Researcher: The target is mycothiol acetyltransferase from Actinomycetota: MGEDDFDDVLIRGAAVSDAARIAAVHIRSWRQAYAGIVPSTHLAALDEADRTRRWEADLRSGPQDDVRTWIAESGQQLLGFATLGPSRDEDAERGDVEIYSIYLDPGTWGRGVARDLMRTLLHEVPAGVTVRLWVMADNERARHFYRRHGFAPDGAERLDEIGGAEVLEVRYRRG

The starting nanobody, numbered sequentially along its chain, is: DVQLQASGGGSVQAGGSLRLSCVASQNILSRYYMGWYRQVPGSQRERVALIRGGYPEYAGSVEGRFTISRDNAKNSIYLQMNNLKPEDSAVYYCRAAGVFSYWGQGTQVTVSS

Modeller: All structures and binding outcomes here come from a prediction model, not from measurement.

Researcher: The first mutant combines R31K, Y55S, A97P and G98K. What do the original residues touch, and what happens?

Modeller: Arg31 lies against the target's Arg158 and forms a salt bridge with its Asp160, while Tyr55 rests on its Glu93 and Arg94. Ala97 and Gly98 graze target Arg88, and Gly98 also Tyr100. The predicted loss is large, so the starting design remains our reference. No reliable binding pose emerges, and no single edit can be blamed.

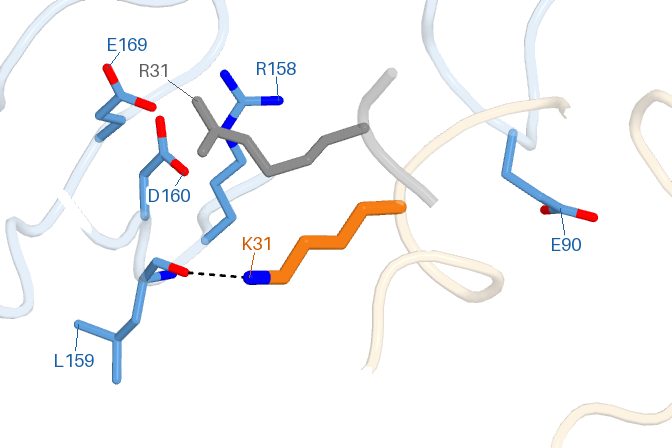
R31K is shown near target Arg158 and Asp160, with the old side chain gray, the new one orange and target residues blue. Here and below, any dashes link polar atoms that lie close in one sampled model; the description keeps to bonds found in a majority of the models.

Researcher: What about A97G alone, at the CDR3 alanine that grazes target Arg88?

Modeller: It is expected to help and becomes the reference. Glycine still only brushes Arg88, but the binder's Phe100 gains contact with target Trp55. A more flexible backbone may let the loop settle against that helix.

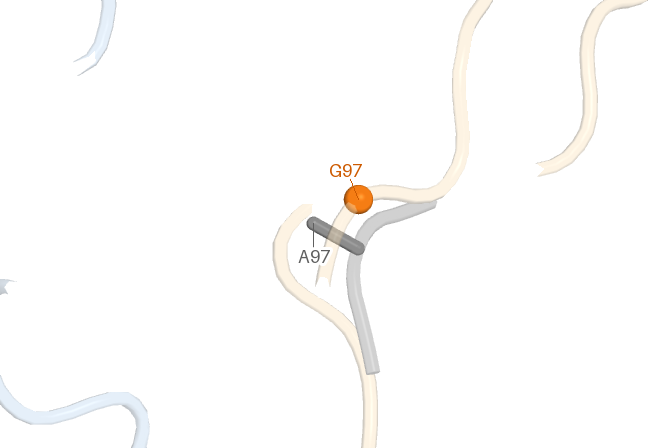
A97G is shown, with no target residue close enough to draw.

Researcher: Tyr102 in CDR3 leans on target Arg54. How does Y102G fare?

Modeller: It ranks lower than the reference. Glycine hardly reaches Arg54, and the binder's Phe100 trades target Arg54 and Trp55 for Trp30. Removing the side chain probably leaves this end of the loop less supported.

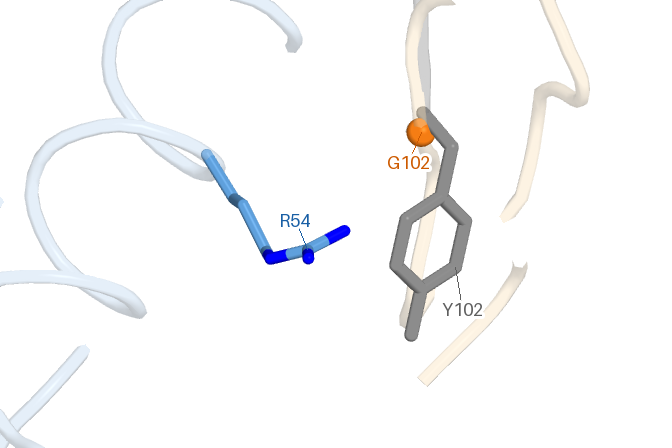
Y102G is shown with target Arg54.

Researcher: And Y102S, at the same contact?

Modeller: The prediction is essentially unchanged, and the reference keeps tyrosine. Serine hydrogen-bonds to target Arg54, as does the backbone of the binder's Ser101. Phe100 loses the same contacts as in the glycine mutant, so these new bonds may be what compensates.

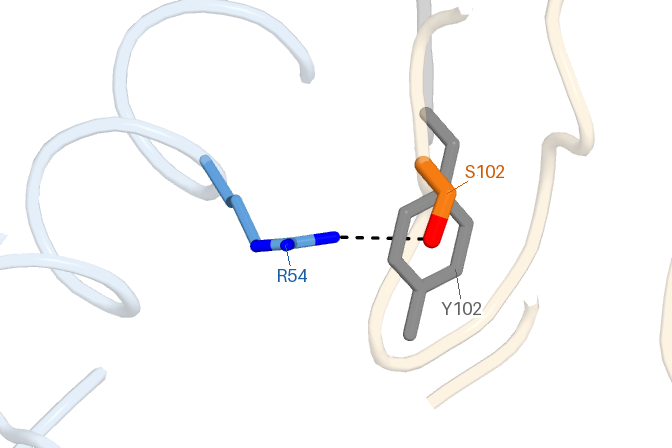
Y102S is shown with target Arg54.

Researcher: Leu50 in CDR2 sits against target Asp65. What does L50V do?

Modeller: It is expected to hurt. Valine makes no lasting target contact, probably because it is too short. A salt bridge appears between binder Glu57 and target Arg94, but apparently does not make up the difference.

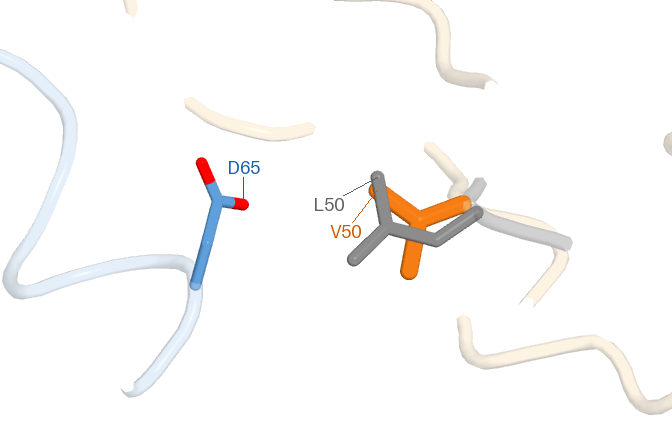
L50V is shown with target Asp65.

Researcher: Tyr32 in CDR1 lightly touches target Arg88. What comes of Y32I?

Modeller: A large predicted loss. Isoleucine has no persistent target contact, and neighbouring Tyr33 loses its hold on target Asp65 and Val67. The ring at 32 may therefore help position the loop, despite touching little itself.

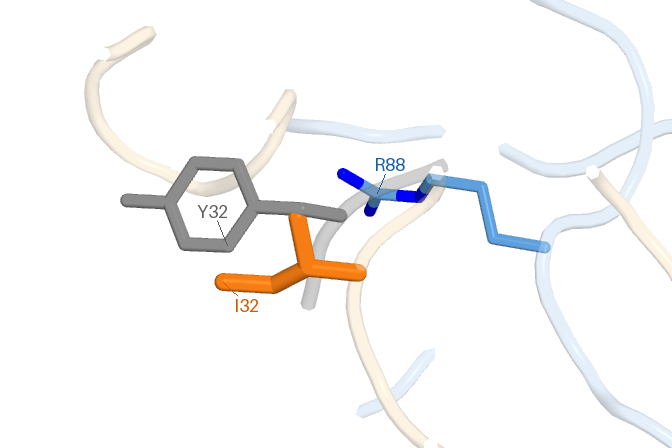
Y32I is shown with target Arg88.

Researcher: In the reference, Tyr55 of CDR2 rests on target Arg94. What about Y55R?

Modeller: This mutant is predicted to bind better and becomes the reference. Arginine hydrogen-bonds to the target backbone at Ser87, Asp89 and Ala92, while binder Arg52 gains contact with Ser87 and Arg88. Arginine's reach and hydrogen-bond donors likely suit the exposed carbonyls of this acidic loop.

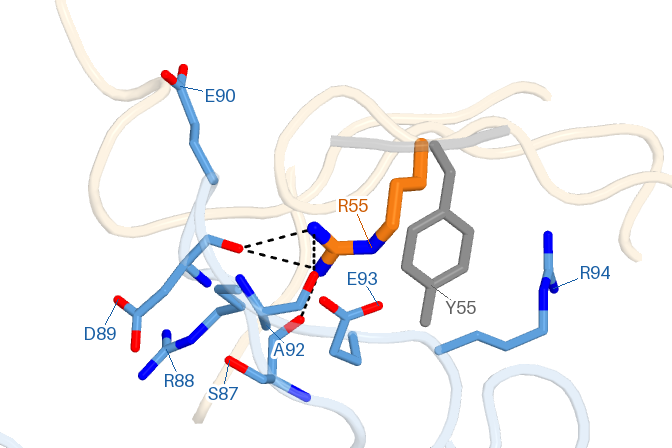
Y55R is shown with target Ser87, Asp89, Ala92 and Arg94.

Researcher: Phe100 in CDR3 nestles against target His26, Arg51 and Arg54, and its backbone bonds to Asp58. How does F100I compare?

Modeller: It ranks about level, so phenylalanine stays. Isoleucine keeps the packing but not the backbone bond. Binder Arg52 also loses target Ser87, and binder Trp103 loses Ala57. An aromatic ring seems unnecessary if another hydrophobic side chain fills the space.

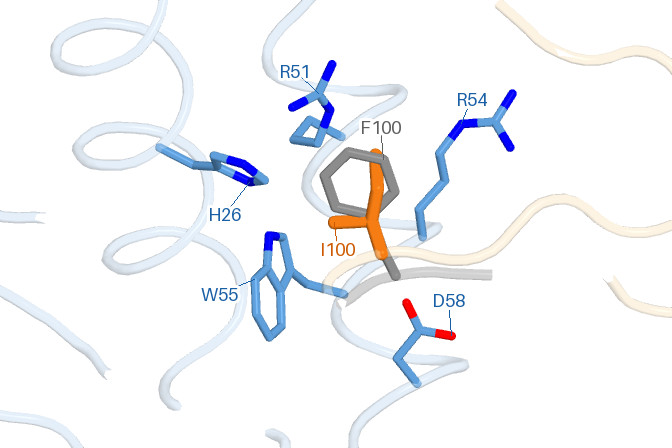
F100I is shown with target His26, Arg51, Arg54, Trp55 and Asp58.

Researcher: What happens with R31Q, R55I, F100W and S101R together?

Modeller: Arg31 pairs with target Asp160 and bonds through its backbone to Arg88. Arg55 and Phe100 make the contacts just described, and Ser101 hydrogen-bonds to target Arg54 and Asp58. The mutant ranks far lower and cannot be placed reliably. Crowding in CDR3 or lost bonds to the target loop could contribute, but the edits cannot be separated.

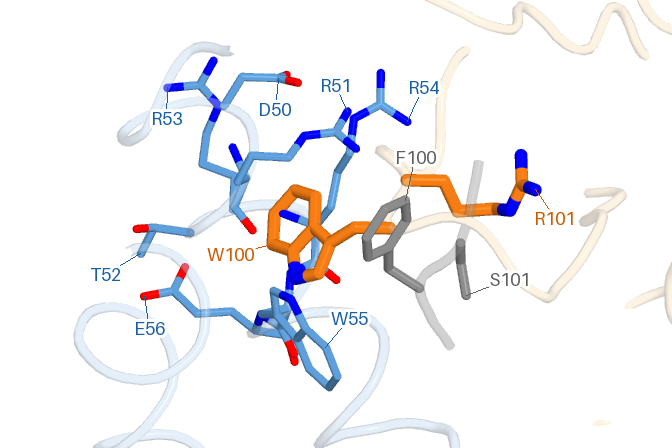
F100W and S101R are laid onto the earlier design's pose, near target Arg51, Arg54 and Trp55.

Researcher: And F100R alone, where phenylalanine meets target His26, Arg51 and Arg54?

Modeller: It is predicted to bind much worse. The arginine lies against target Trp30 instead, and binder Arg55 loses its bonds to Ser87 and Asp89. Repulsion from the target's arginines plausibly displaces the new positive charge and disturbs the wider interface.

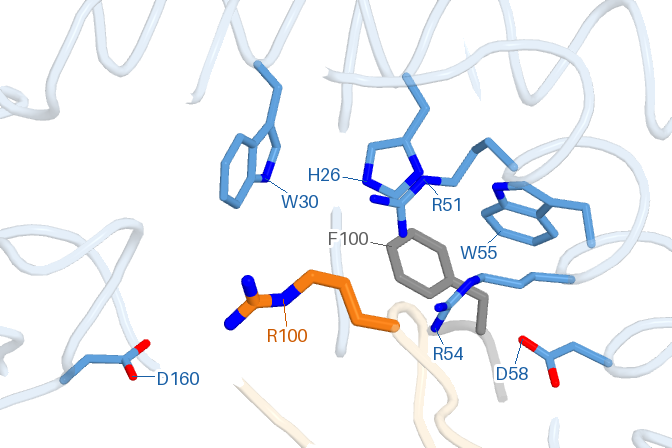
F100R is shown with target His26, Trp30, Arg51 and Arg54.

Researcher: Arg52 in CDR2 bonds to the backbone of target Asp65 and lies along Pro86, Ser87 and Arg88. What does R52K give?

Modeller: A large predicted loss, with no dependable pose to inspect. Lysine preserves the charge, so arginine's flat guanidinium group and hydrogen-bonding geometry are probably what matter.

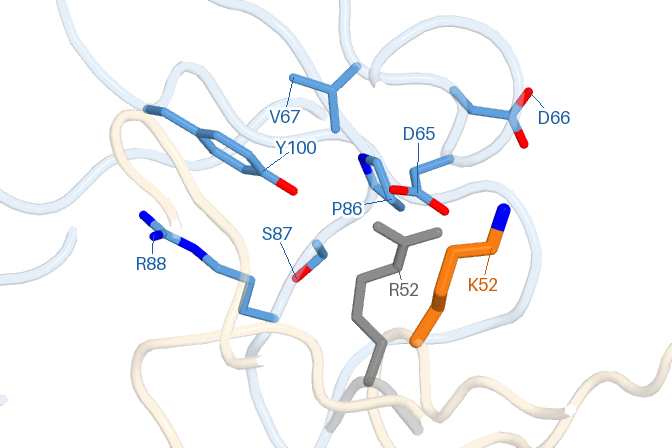
R52K is shown with target Asp65, Pro86, Ser87 and Arg88.

Researcher: How about R55W, where arginine bonds to the target backbone at Ser87, Asp89 and Ala92?

Modeller: That is expected to hurt. Tryptophan rests on target Arg94, as tyrosine does, and binder Arg52 loses Ser87 and Arg88. Aromatic rings seem able to lean on this loop without reproducing arginine's bonds.

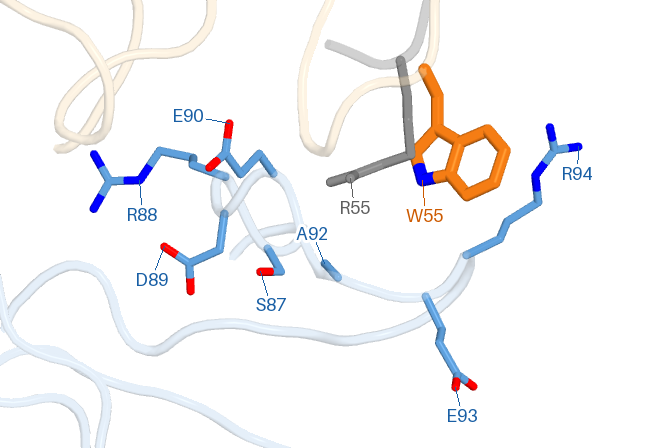
R55W is shown with target Ser87, Asp89, Ala92 and Arg94.

Researcher: Arg95 in CDR3 forms salt bridges with target Asp58 and Asp65 and hydrogen-bonds to Ser61. What follows from R95S?

Modeller: The mutant ranks lower. Serine keeps none of those contacts, and the binder's Tyr37, Arg52 and Arg55 lose some of theirs. It presumably lacks both the length and the charge to bridge the aspartates.

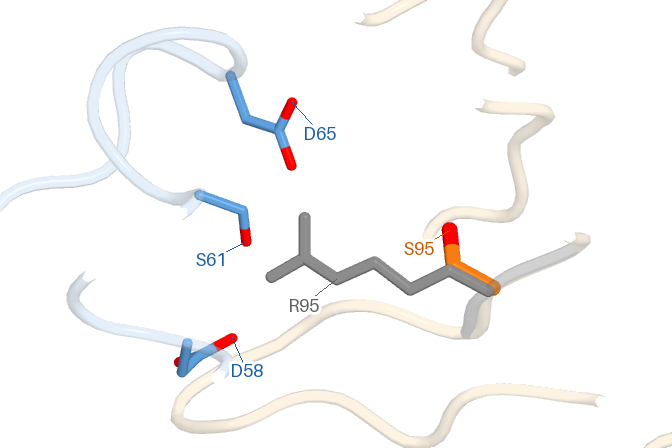
R95S is shown with target Asp58, Ser61 and Asp65.

Researcher: What happens with R31G, Y33F, P56T and F100I together?

Modeller: Arg31 engages target Asp160 and Arg88, while Tyr33 bonds to target Asp65 and touches Val67 and Arg88. Pro56 has no stable target contact, and Phe100 meets target His26, Arg51, Arg54 and Asp58. The combination is a predicted gain and becomes the reference.

Gly31 keeps the backbone bond to Arg88 but gives up the salt bridge. Phe33 lies against target Arg88 and Tyr100, and Ile100 adds target Trp55 while losing the Asp58 bond. Elsewhere, binder Leu50 leaves Asp65, Arg52 and Arg55 leave Ser87, and Arg55 approaches the target's like-charged Arg94. These mixed changes do not clearly explain the gain. F100I alone is about neutral, and no individual edit can take the credit.

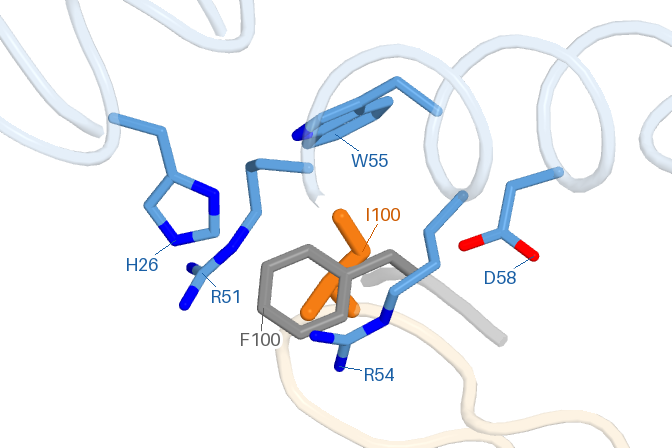
F100I is shown with target His26, Arg51, Arg54, Trp55 and Asp58.

Researcher: Gly53 in CDR2 skims the target loop from Ser87 to Glu90, plus Ala92. How does G53L fare?

Modeller: It ranks far below the reference, and no trustworthy pose emerges. There may be no room for leucine, or the turn may need backbone angles that favor glycine.

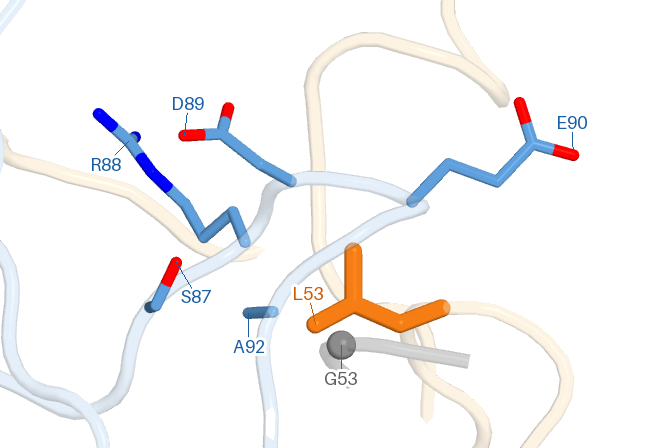
G53L is shown with target Ser87, Arg88, Asp89, Glu90 and Ala92.

Researcher: Which design is best overall?

Modeller: The one carrying R31G, Y33F, Y55R, P56T, A97G and F100I. It is predicted to bind far better than the start, with a confidently modelled interface. Its sequence is: DVQLQASGGGSVQAGGSLRLSCVASQNILSGYFMGWYRQVPGSQRERVALIRGGRTEYAGSVEGRFTISRDNAKNSIYLQMNNLKPEDSAVYYCRAGGVISYWGQGTQVTVSS

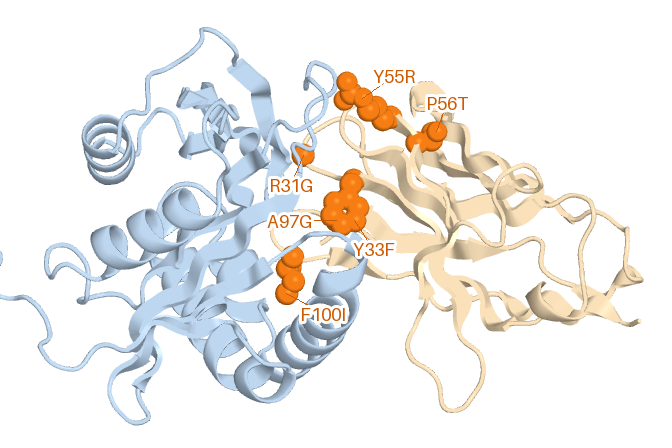
The final complex is shown with the target pale blue, the binder pale orange and side chains that differ from the start as orange spheres.

Researcher: What does this target want from a binder?

Modeller: The predictions favor arginines at binder position 95, bridging target Asp58 and Asp65, and at 52 and 55, bonding to the target backbone at Asp65 and in the loop around Ala92. Position 100 suits a hydrophobic side chain, phenylalanine or isoleucine, against target His26, Arg51, Arg54 and Trp55. Binder Ser101 adds bonds to target Arg54 and Asp58, while framework Tyr37, Arg45 and Arg47 hold Asp65 and Gln64, though no mutant isolates their value.

Around these, the predictions favor tyrosine at 32, leucine at 50, glycine at 53 and 97, and tyrosine or serine at 102. They disfavor positive charge at 100, lysine at 52, aromatic rings at 55, bulk at 53, a short side chain at 95 and glycine at 102.